Researcher: The target is a type II secretion system protein E domain-containing protein from Chloroflexi bacterium RBG_13_56_8b, and the binder is a 94-residue minibinder.

Target: MVRRICPDCSHLIEAPVVEQIAYEKETGEKKTEFIYGTGCKSCAYTGYRGRIGIFEILTMSDTIRMMIANRVSSTEIRMQALKEGMVTMMNDGMRKVKGGITTPSEVLRNAYSTG

Starting design: GKHSITLDQLAIVFSLHLGNFEDEFDEDDRKDWFKDKLDVDSDDADITQSDAEKLFKEFLDEHKEFFGDEDEIAKLMANFKSNMQDLFGFDFFN

Backbone model:
């Protein structure tokens, strides 16, 4: 889960360079400014209110169908799907950043929190 | 198709579609939820394509606040339905 930007204190702000680079790596788009919550009373000054999931878009292949049939672990199936070009959680998260739903820092922190 | 899957396979399929939401539910909680919704007492239940799609829709509806707006929920459901059609329609060349 990633936190949603608080709608009551959201502003377009120049992002740290590491977040700009991570966004460009995932989307192919150069973008220097992103929507952030600056903090207000309604979000307890965190800049965030609520949560949303980030997801992977699975495409079934013959290999993945056989792995499911053989009850291979979801971790191993996910690794195979990544080899086959599945849309990653990082990519889905950055799409939500483009839509002003969450921040690049939330995606970077949460896309690697499995484990 | 005429194929069915097990509860274990359904739990794997849900895990593949839930992204980082699965950090909020473990595998045992998911299987217990399936048994409750299907009113079954064992892991031996045969899950049809219609059952899998209905269960996924119910799961999204019960947790709407975590799955985004109606457009995002529709994308998740469409991806799941497409994948279930591929999974249950798979013919092992018989």
């Amino acid at each position: 889960m990633v936190r949603r930007i608080c709608p009551d204190c959201s502003h377009l702000i120049e992002a740290p360079v590491v977040e700009q680079i991570a966004y460009e790596k995932e989307t192919g788009e150069k973008k220097t400014e992103f929507i952030y919550g600056t903090g207000c009373k309604s979000c307890a000054y965190t800049g965030y209110r609520g949560r949303i999931g980030i997801f992977e878009i699975l495409t079934m292949s013959d290999t993945i169908r056989m792995m499911i049939a053989n009850r291979v672990s979801s971790t191993e199936i996910r690794m195979q799907a990544l080899k086959e070009g599945m849309v990653t959680m990082m990519n889905d998260g950055m799409r939500k950043v483009k839509g002003g739903i969450t921040t690049p820092s939330e995606v970077l922190r949460n896309a690697y929190s499995t484990g | 198709g005429k194929h069915s899957i097990t509860l274990d396979q359904l739990a794997i399929v849900f895990s593949l579609h839930l992204g980082n939401f699965e950090d909020e539910f473990d595998e045992d909680d998911r299987k217990d939820w399936f048994k409750d919704k299907l009113d079954v007492d064992s892991d031996d239940a045969d899950i049809t394509q219609s059952d899998a799609e209905k269960l996924f829709k119910e799961f999204l509806d019960e947790h709407k606040e975590f799955f985004g707006d109606e457009d995002e929920i529709a994308k998740l459901m469409a991806n799941f339905k497409s994948n279930m059609q591929d999974l249950f329609g798979f013919d092992f060349f018989n």

How does the binder sit?

Modeller: All structures and binding outcomes here are computed estimates, and none has been measured. The binder's first helix lays I12, V13 and L16 against a patch formed by the target's L58, I68, R71, S74, I77 and R78, while binder D8 forms a salt bridge with target R71. In the second helix, N20, F21 and E24 gather around the target's M1, R51 and I54. Binder F66 hydrogen-bonds to target G53, backbone to backbone, and binder F67 rests on target F55. The fifth helix runs from E72, beside the target's K96, past the target's L58 and M60, to L87, against the target's R65 and I68.

Researcher: Does the L16→T variant hold onto the target as well as the starting design?

Modeller: No, it is predicted to hold on less well. Binder L16 packs against the target's L58, S74, I77 and R78, and with threonine no reliable pose emerges. A shorter, more polar side chain probably cannot fill that largely greasy site.

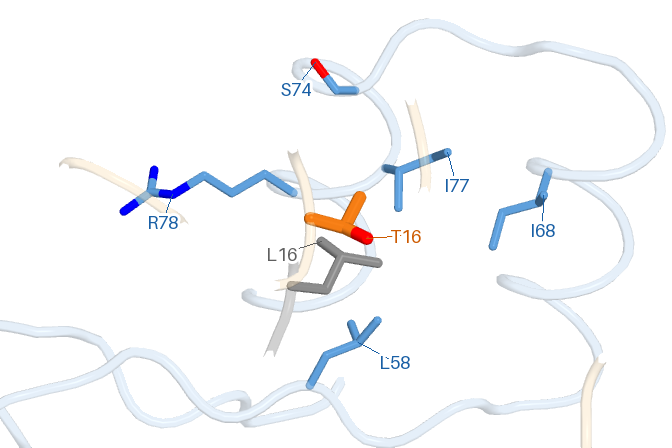
L16→T near target L58, I68, S74, I77 and R78, with the old side chain gray, the new one orange and the target's residues blue. Dashes in these pictures mark polar contacts in a single prediction; the text counts only contacts that most of the models share.

Researcher: Were the binder to carry M84→R, how would it fare?

Modeller: Likely far worse, with no dependable placement on the target. Binder M84, in the fifth helix, only grazes target M60, so its contacts don't explain so large a loss. Perhaps it supports the binder's own fold, where a charge would be disruptive.

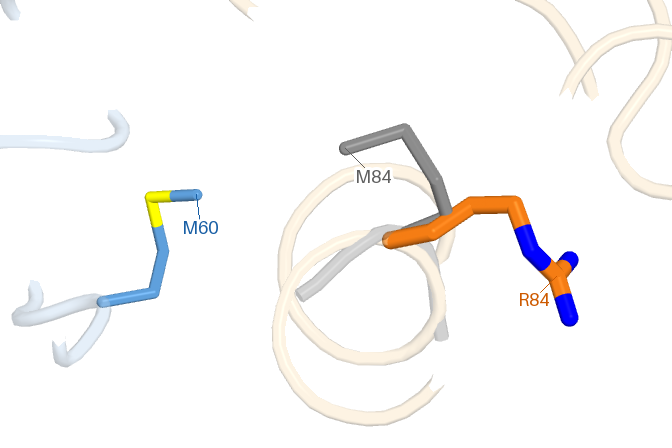
M84→R beside target M60.

Researcher: If E24→S/N83→Q went in, would the complex be more or less stable?

Modeller: Less stable, by prediction, and the pose becomes uncertain. Binder E24 packs on target M1 and pairs with R51, while binder N83 hydrogen-bonds to the target's L58 backbone and lies against M60. Serine lacks the charge and glutamine moves the amide farther out, so either could be responsible.

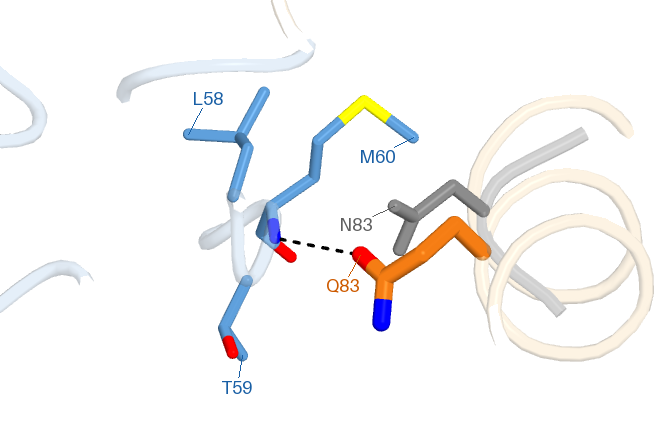
N83→Q near target L58, T59 and M60.

Researcher: Does H17→A/E72→D keep its hold?

Modeller: No, its predicted hold is far weaker, and no convincing complex forms. Binder H17, in the first helix, only brushes the target's F55 and L58. Binder E72 makes a salt bridge with target K96, close to the like-charged D92. Both side chains shrink, and this variant cannot separate their effects.

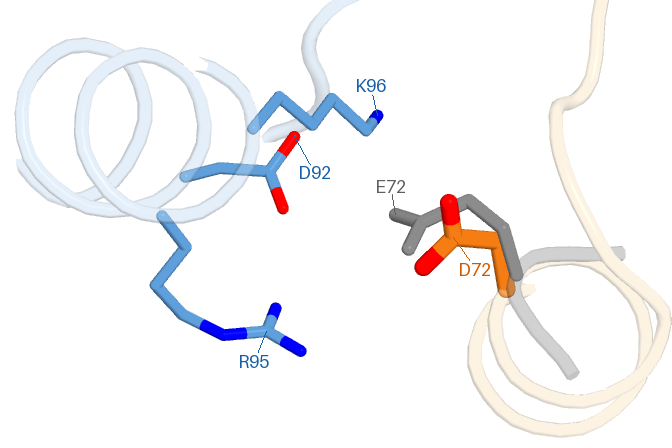
E72→D near target D92, R95 and K96.

Researcher: How would the binder fare with E72→N/L87→Q?

Modeller: Likely worse, again without a trustworthy pose. Asparagine removes the charge that pairs with target K96, and glutamine puts a polar group where leucine packs on the target's R65 and I68. Either loss could matter.

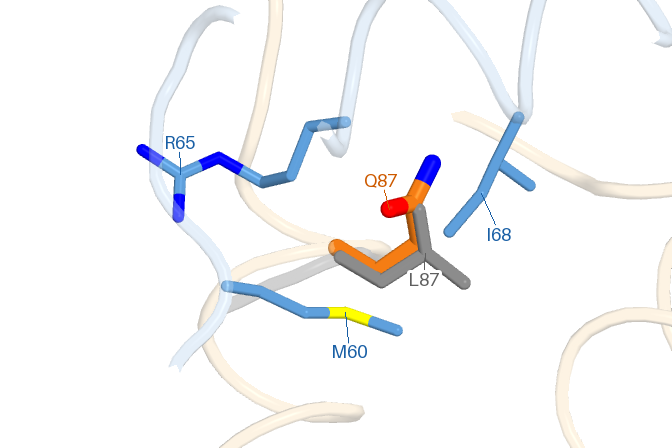
L87→Q near target M60, R65 and I68.

Researcher: Would L87→Q alone make the complex more or less stable?

Modeller: Less stable in the prediction, with its placement unresolved, so this substitution is harmful even with binder E72 intact. Target I68 and the hydrocarbon stem of R65 appear to prefer a nonpolar neighbor. The starting design remains the working design.

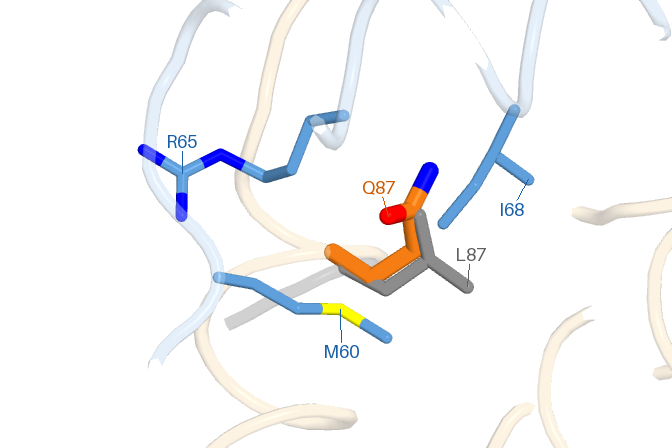
L87→Q on its own, with target M60, R65 and I68.

Researcher: Does the D26→S variant hold on as well?

Modeller: Yes, and it is predicted to hold even better, so it becomes the working design. Neither side chain at this loop position makes lasting contact with the target. Elsewhere, binder N79 gains packing on target I57, and binder Q9 loses its packing on target R71. The contacts offer no clear explanation, though removing a charge from an acidic stretch of the binder might help indirectly.

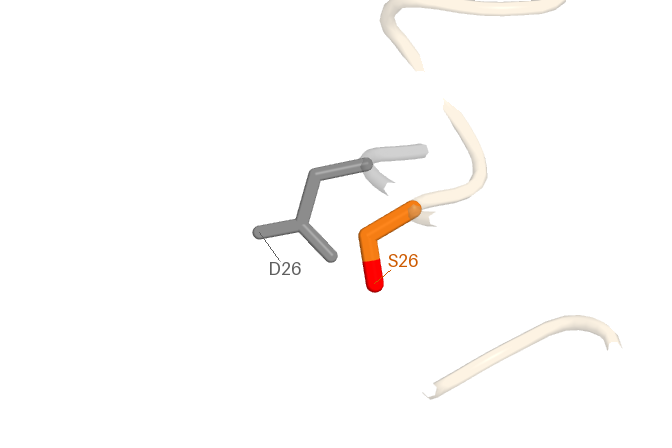
D26→S, with no target residue close enough to be drawn.

Researcher: Were the working design to carry E72→D, how would it do?

Modeller: Likely worse. Aspartate keeps the charge but loses the salt bridge, only skimming the target's K96 and I52, so glutamate's extra reach seems to matter. The loss is smaller than with H17→A/E72→D, hinting that binder H17 contributed there, although the backgrounds differ.

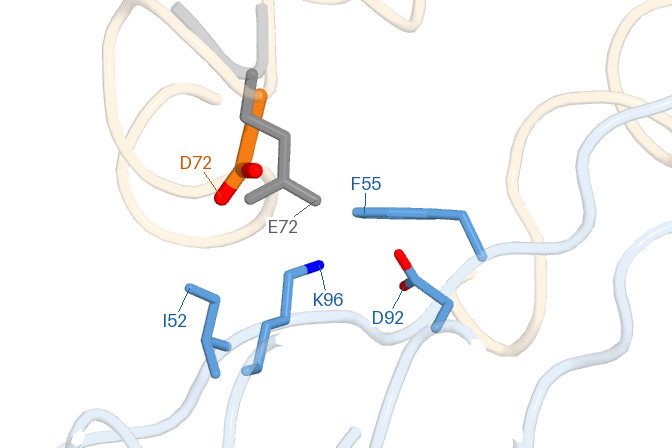
E72→D near target I52, F55, D92 and K96.

Researcher: With Q9→E/L16→F, is the complex more or less stable?

Modeller: It is computed to be less stable. Glutamate still packs on target I68, but its carboxylate cannot donate the hydrogen bond that glutamine makes to the target's A69 backbone. Phenylalanine keeps the target's L58, I77 and R78 while losing I68 and S74, and binder I12 comes off target R71. The ring may fit poorly, but neither substitution is isolated.

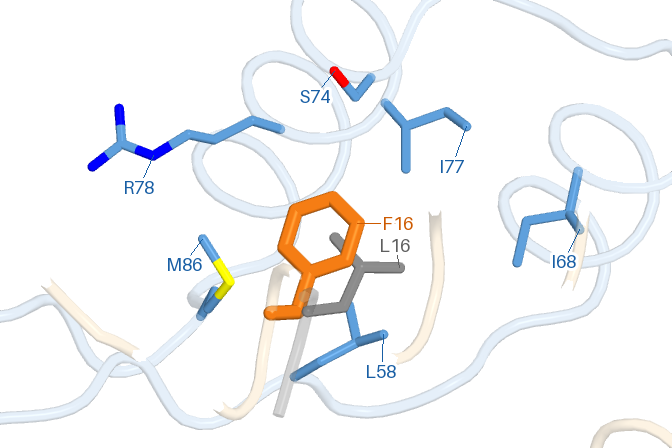
L16→F among target L58, I68, S74, I77 and R78.

Researcher: Does L16→A hold onto the target as well as the working design?

Modeller: No, it is expected to hold far less well, and no credible pose remains. Alanine would leave empty most of the space that leucine fills among the target's L58, I68, S74, I77 and R78. Taken with the threonine and phenylalanine variants, this suggests a site that needs nonpolar bulk and suits leucine's shape.

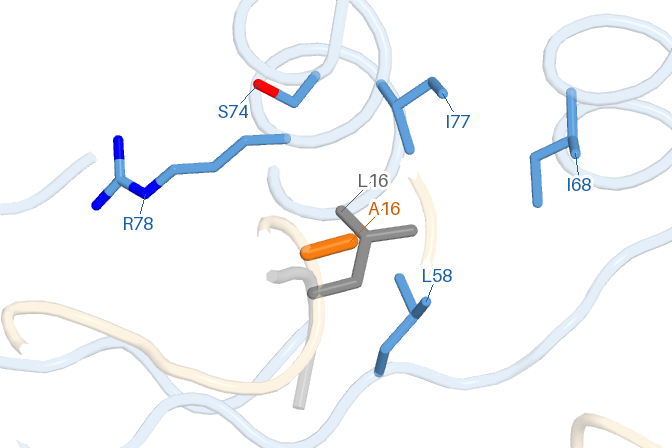
L16→A among target L58, I68, S74, I77 and R78.

Researcher: How would N83→V fare?

Modeller: Likely worse. Valine still lies against target M60, but its side chain cannot hydrogen-bond to the target's L58 backbone, and binder L16 also slips off target I68. Since the glutamine-containing variant also ranks lower, this position may need both an amide and asparagine's length.

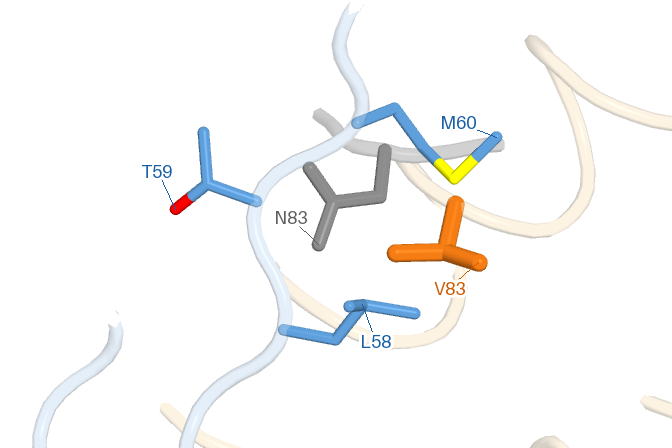
N83→V near target L58, T59 and M60.

Researcher: If E24→N/F66→Q went in, what would happen to stability?

Modeller: It is predicted to fall. Asparagine loses the salt bridge to target R51. Glutamine keeps the backbone bond to target G53 and the packing on M1, but gives up phenylalanine's contact with R51. Binder I12 and L16 also lose target R71 and I68, respectively. Releasing R51 is a plausible cause, though the blame cannot be divided.

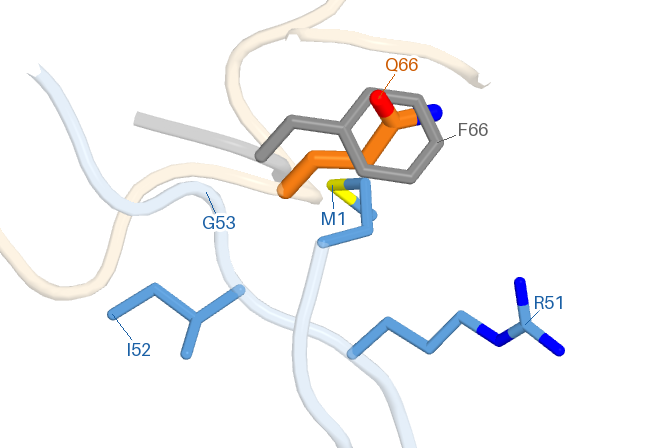
F66→Q near target M1, R51, I52 and G53.

Researcher: Does the F21→L variant hold on as well?

Modeller: Yes, and better still in the prediction, so it is carried forward. Phenylalanine packs on target M1, whereas leucine reaches both M1 and F55. Binder D44 also gains a salt bridge with target R71, and the backbone of binder F67 a hydrogen bond to target R4. A smaller, more flexible hydrophobic side chain may let the surfaces settle together.

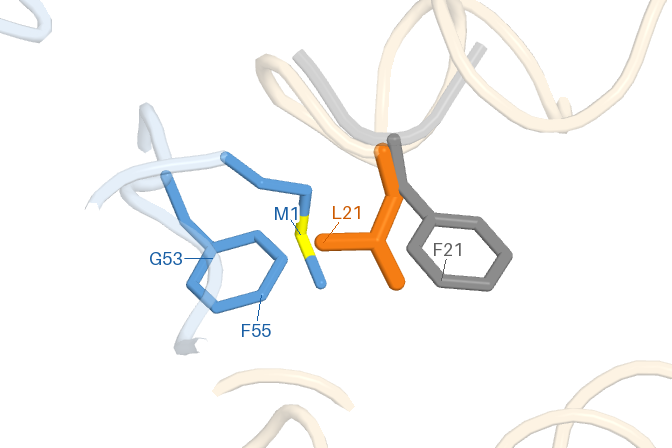
F21→L near target M1, G53 and F55.

Researcher: Were the binder to carry N20→S/F90→K, how would it compare?

Modeller: Likely better, and both join the working design. Serine keeps asparagine's hydrogen bonds to the target's M1 and I54 backbone and its packing on I54, while shedding packing on M1 and M89. Lysine, in the binder's last loop, stays against target R65, leaves M66, and adds a salt bridge to D62 and a backbone hydrogen bond to R65. Binder N83 gains a bond to the target's M60 backbone, while binder D44 and D86 lose salt bridges to target R71 and R65. The credit belongs to the pair.

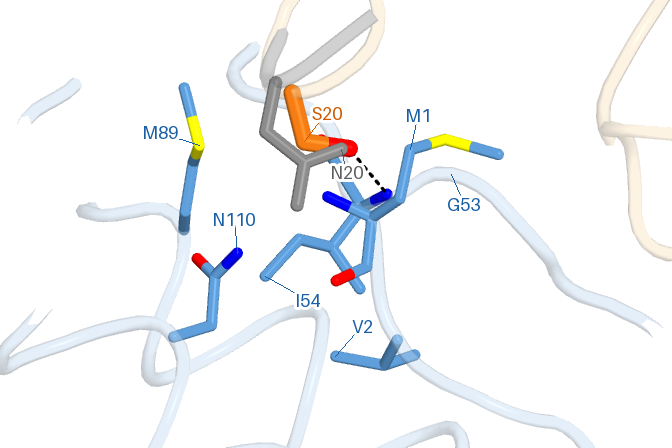
N20→S near target M1, G53, I54 and M89.

Researcher: Would S15→R/K90→F make the complex more or less stable?

Modeller: Less stable, as modelled. In the first helix, arginine packs on target S74, which serine hardly reaches. Phenylalanine regains target M66 but loses the D62 salt bridge and the bond to R65. Binder Q9 gains a bond to the target's I68 backbone, while binder L16 loses target I68 and binder E22 its bond to target S74. Crowding by arginine or the loss of lysine could each explain it.

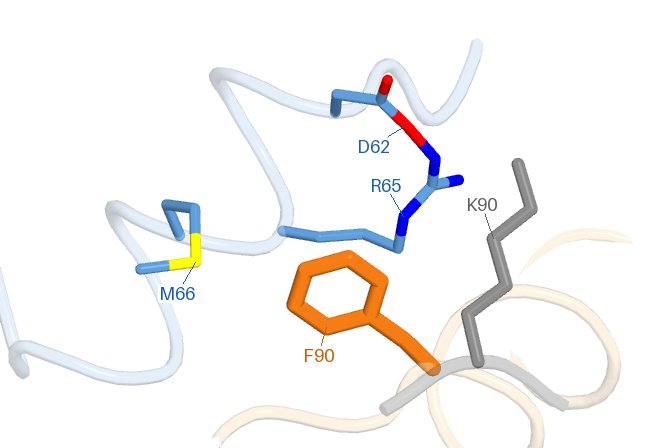
K90→F near target D62, R65 and M66.

Researcher: Does G68→A/S82→K hold on as well as the working design?

Modeller: Yes, it is predicted to hold even better, and both are kept. In the loop before the fifth helix, glycine just brushes target I52, while alanine lightly touches the target's R4, I52, K96 and I101. Binder position 82 makes no persistent target contact as serine or lysine. Alanine might stiffen the loop and lysine might favor the helix, but these faint contacts don't settle the cause.

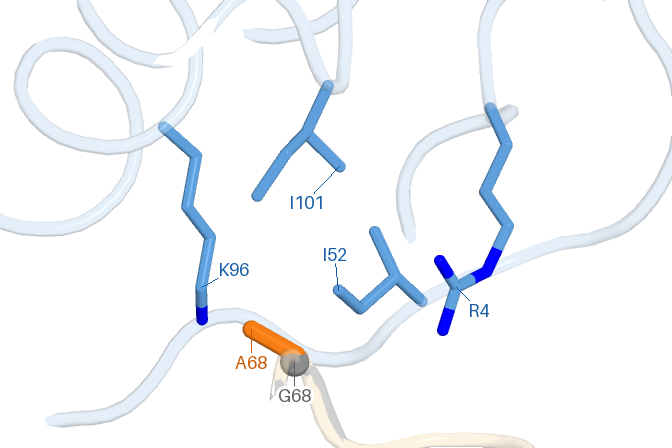
G68→A near target R4, I52, K96 and I101.

Researcher: How would D86→S fare?

Modeller: Likely on par, so the working design keeps aspartate. Both side chains pack on target M60, and serine adds hydrogen bonds to the target's M60 backbone and to R65. These may merely replace bonds to water at the edge of the interface.

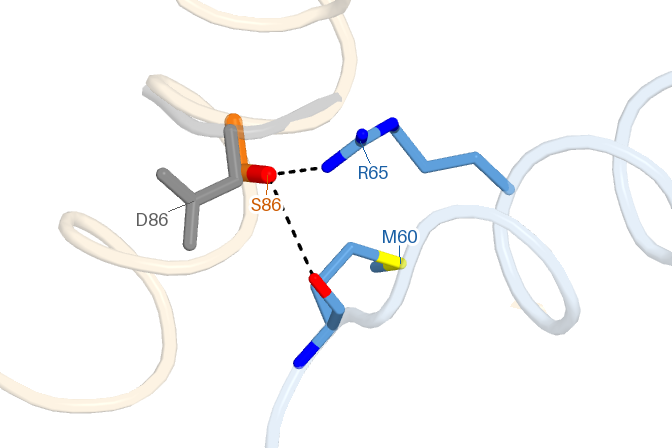
D86→S near target M60 and R65.

Researcher: If K90→F went in alone, would the complex be more or less stable?

Modeller: About equally stable, by prediction, so lysine stays. In this background it lacks the bridge to target D62 and packs on the like-charged R65. Phenylalanine packs on the target's R65 and M66, while binder N83 loses its bond to the target's M60 backbone. The tie suggests that N20→S drove the earlier gain and S15→R the earlier loss, though the background has changed.

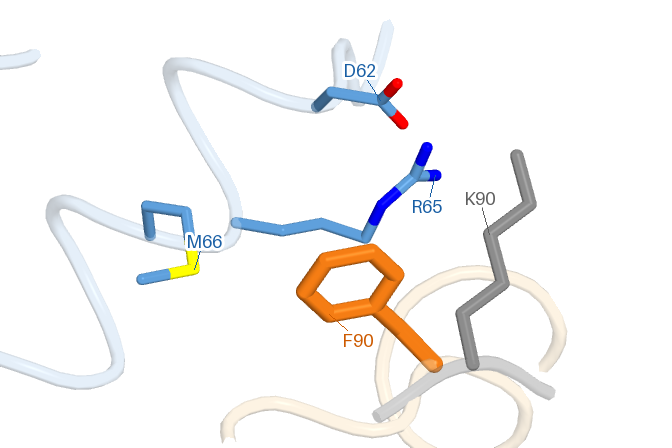
K90→F on its own, with target D62, R65 and M66.

Researcher: Which design is best overall?

Modeller: The one carrying N20→S/F21→L/D26→S/G68→A/S82→K/F90→K. It is predicted to bind far better than the start, with a confidently modelled interface.

Final design: GKHSITLDQLAIVFSLHLGSLEDEFSEDDRKDWFKDKLDVDSDDADITQSDAEKLFKEFLDEHKEFFADEDEIAKLMANFKKNMQDLFGKDFFN

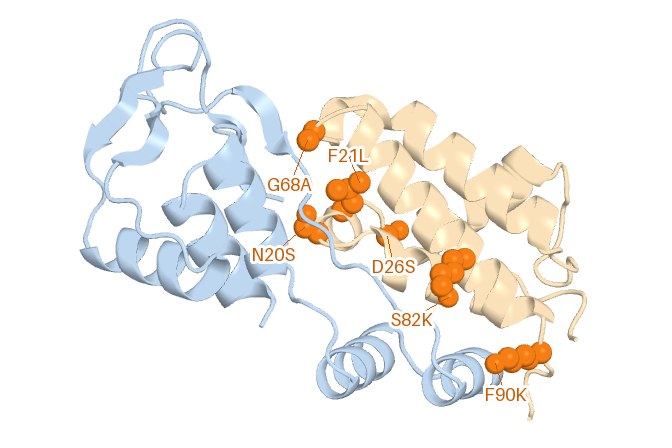
The whole final complex, with the target pale blue, the binder pale orange and side chains that differ from the start as orange spheres.

Researcher: What does this target want from a binder?

Modeller: The predictions favor well-fitted nonpolar side chains: leucine at binder position 16 among the target's L58, I68 and I77, leucine at 87 against the target's R65 and I68, and leucine at 21 across the target's M1 and F55. They also favor short polar side chains facing exposed target backbone, with binder N83 at L58 and M60 and, less certainly, binder S20 at M1 and I54. Binder E72 appears to need glutamate's reach to target K96. Binder Q9, E24 and F66 look worth keeping, although each is changed only in a pair.

Binder positions 86 and 90 tolerate the alternatives tried, while serine at 26 and the A68 and K82 pair are favored despite little direct contact. The predictions argue against shrinking binder L16, making L87 polar, shortening E72, removing the amide of N83, or putting arginine at 84, even though that position scarcely meets the target.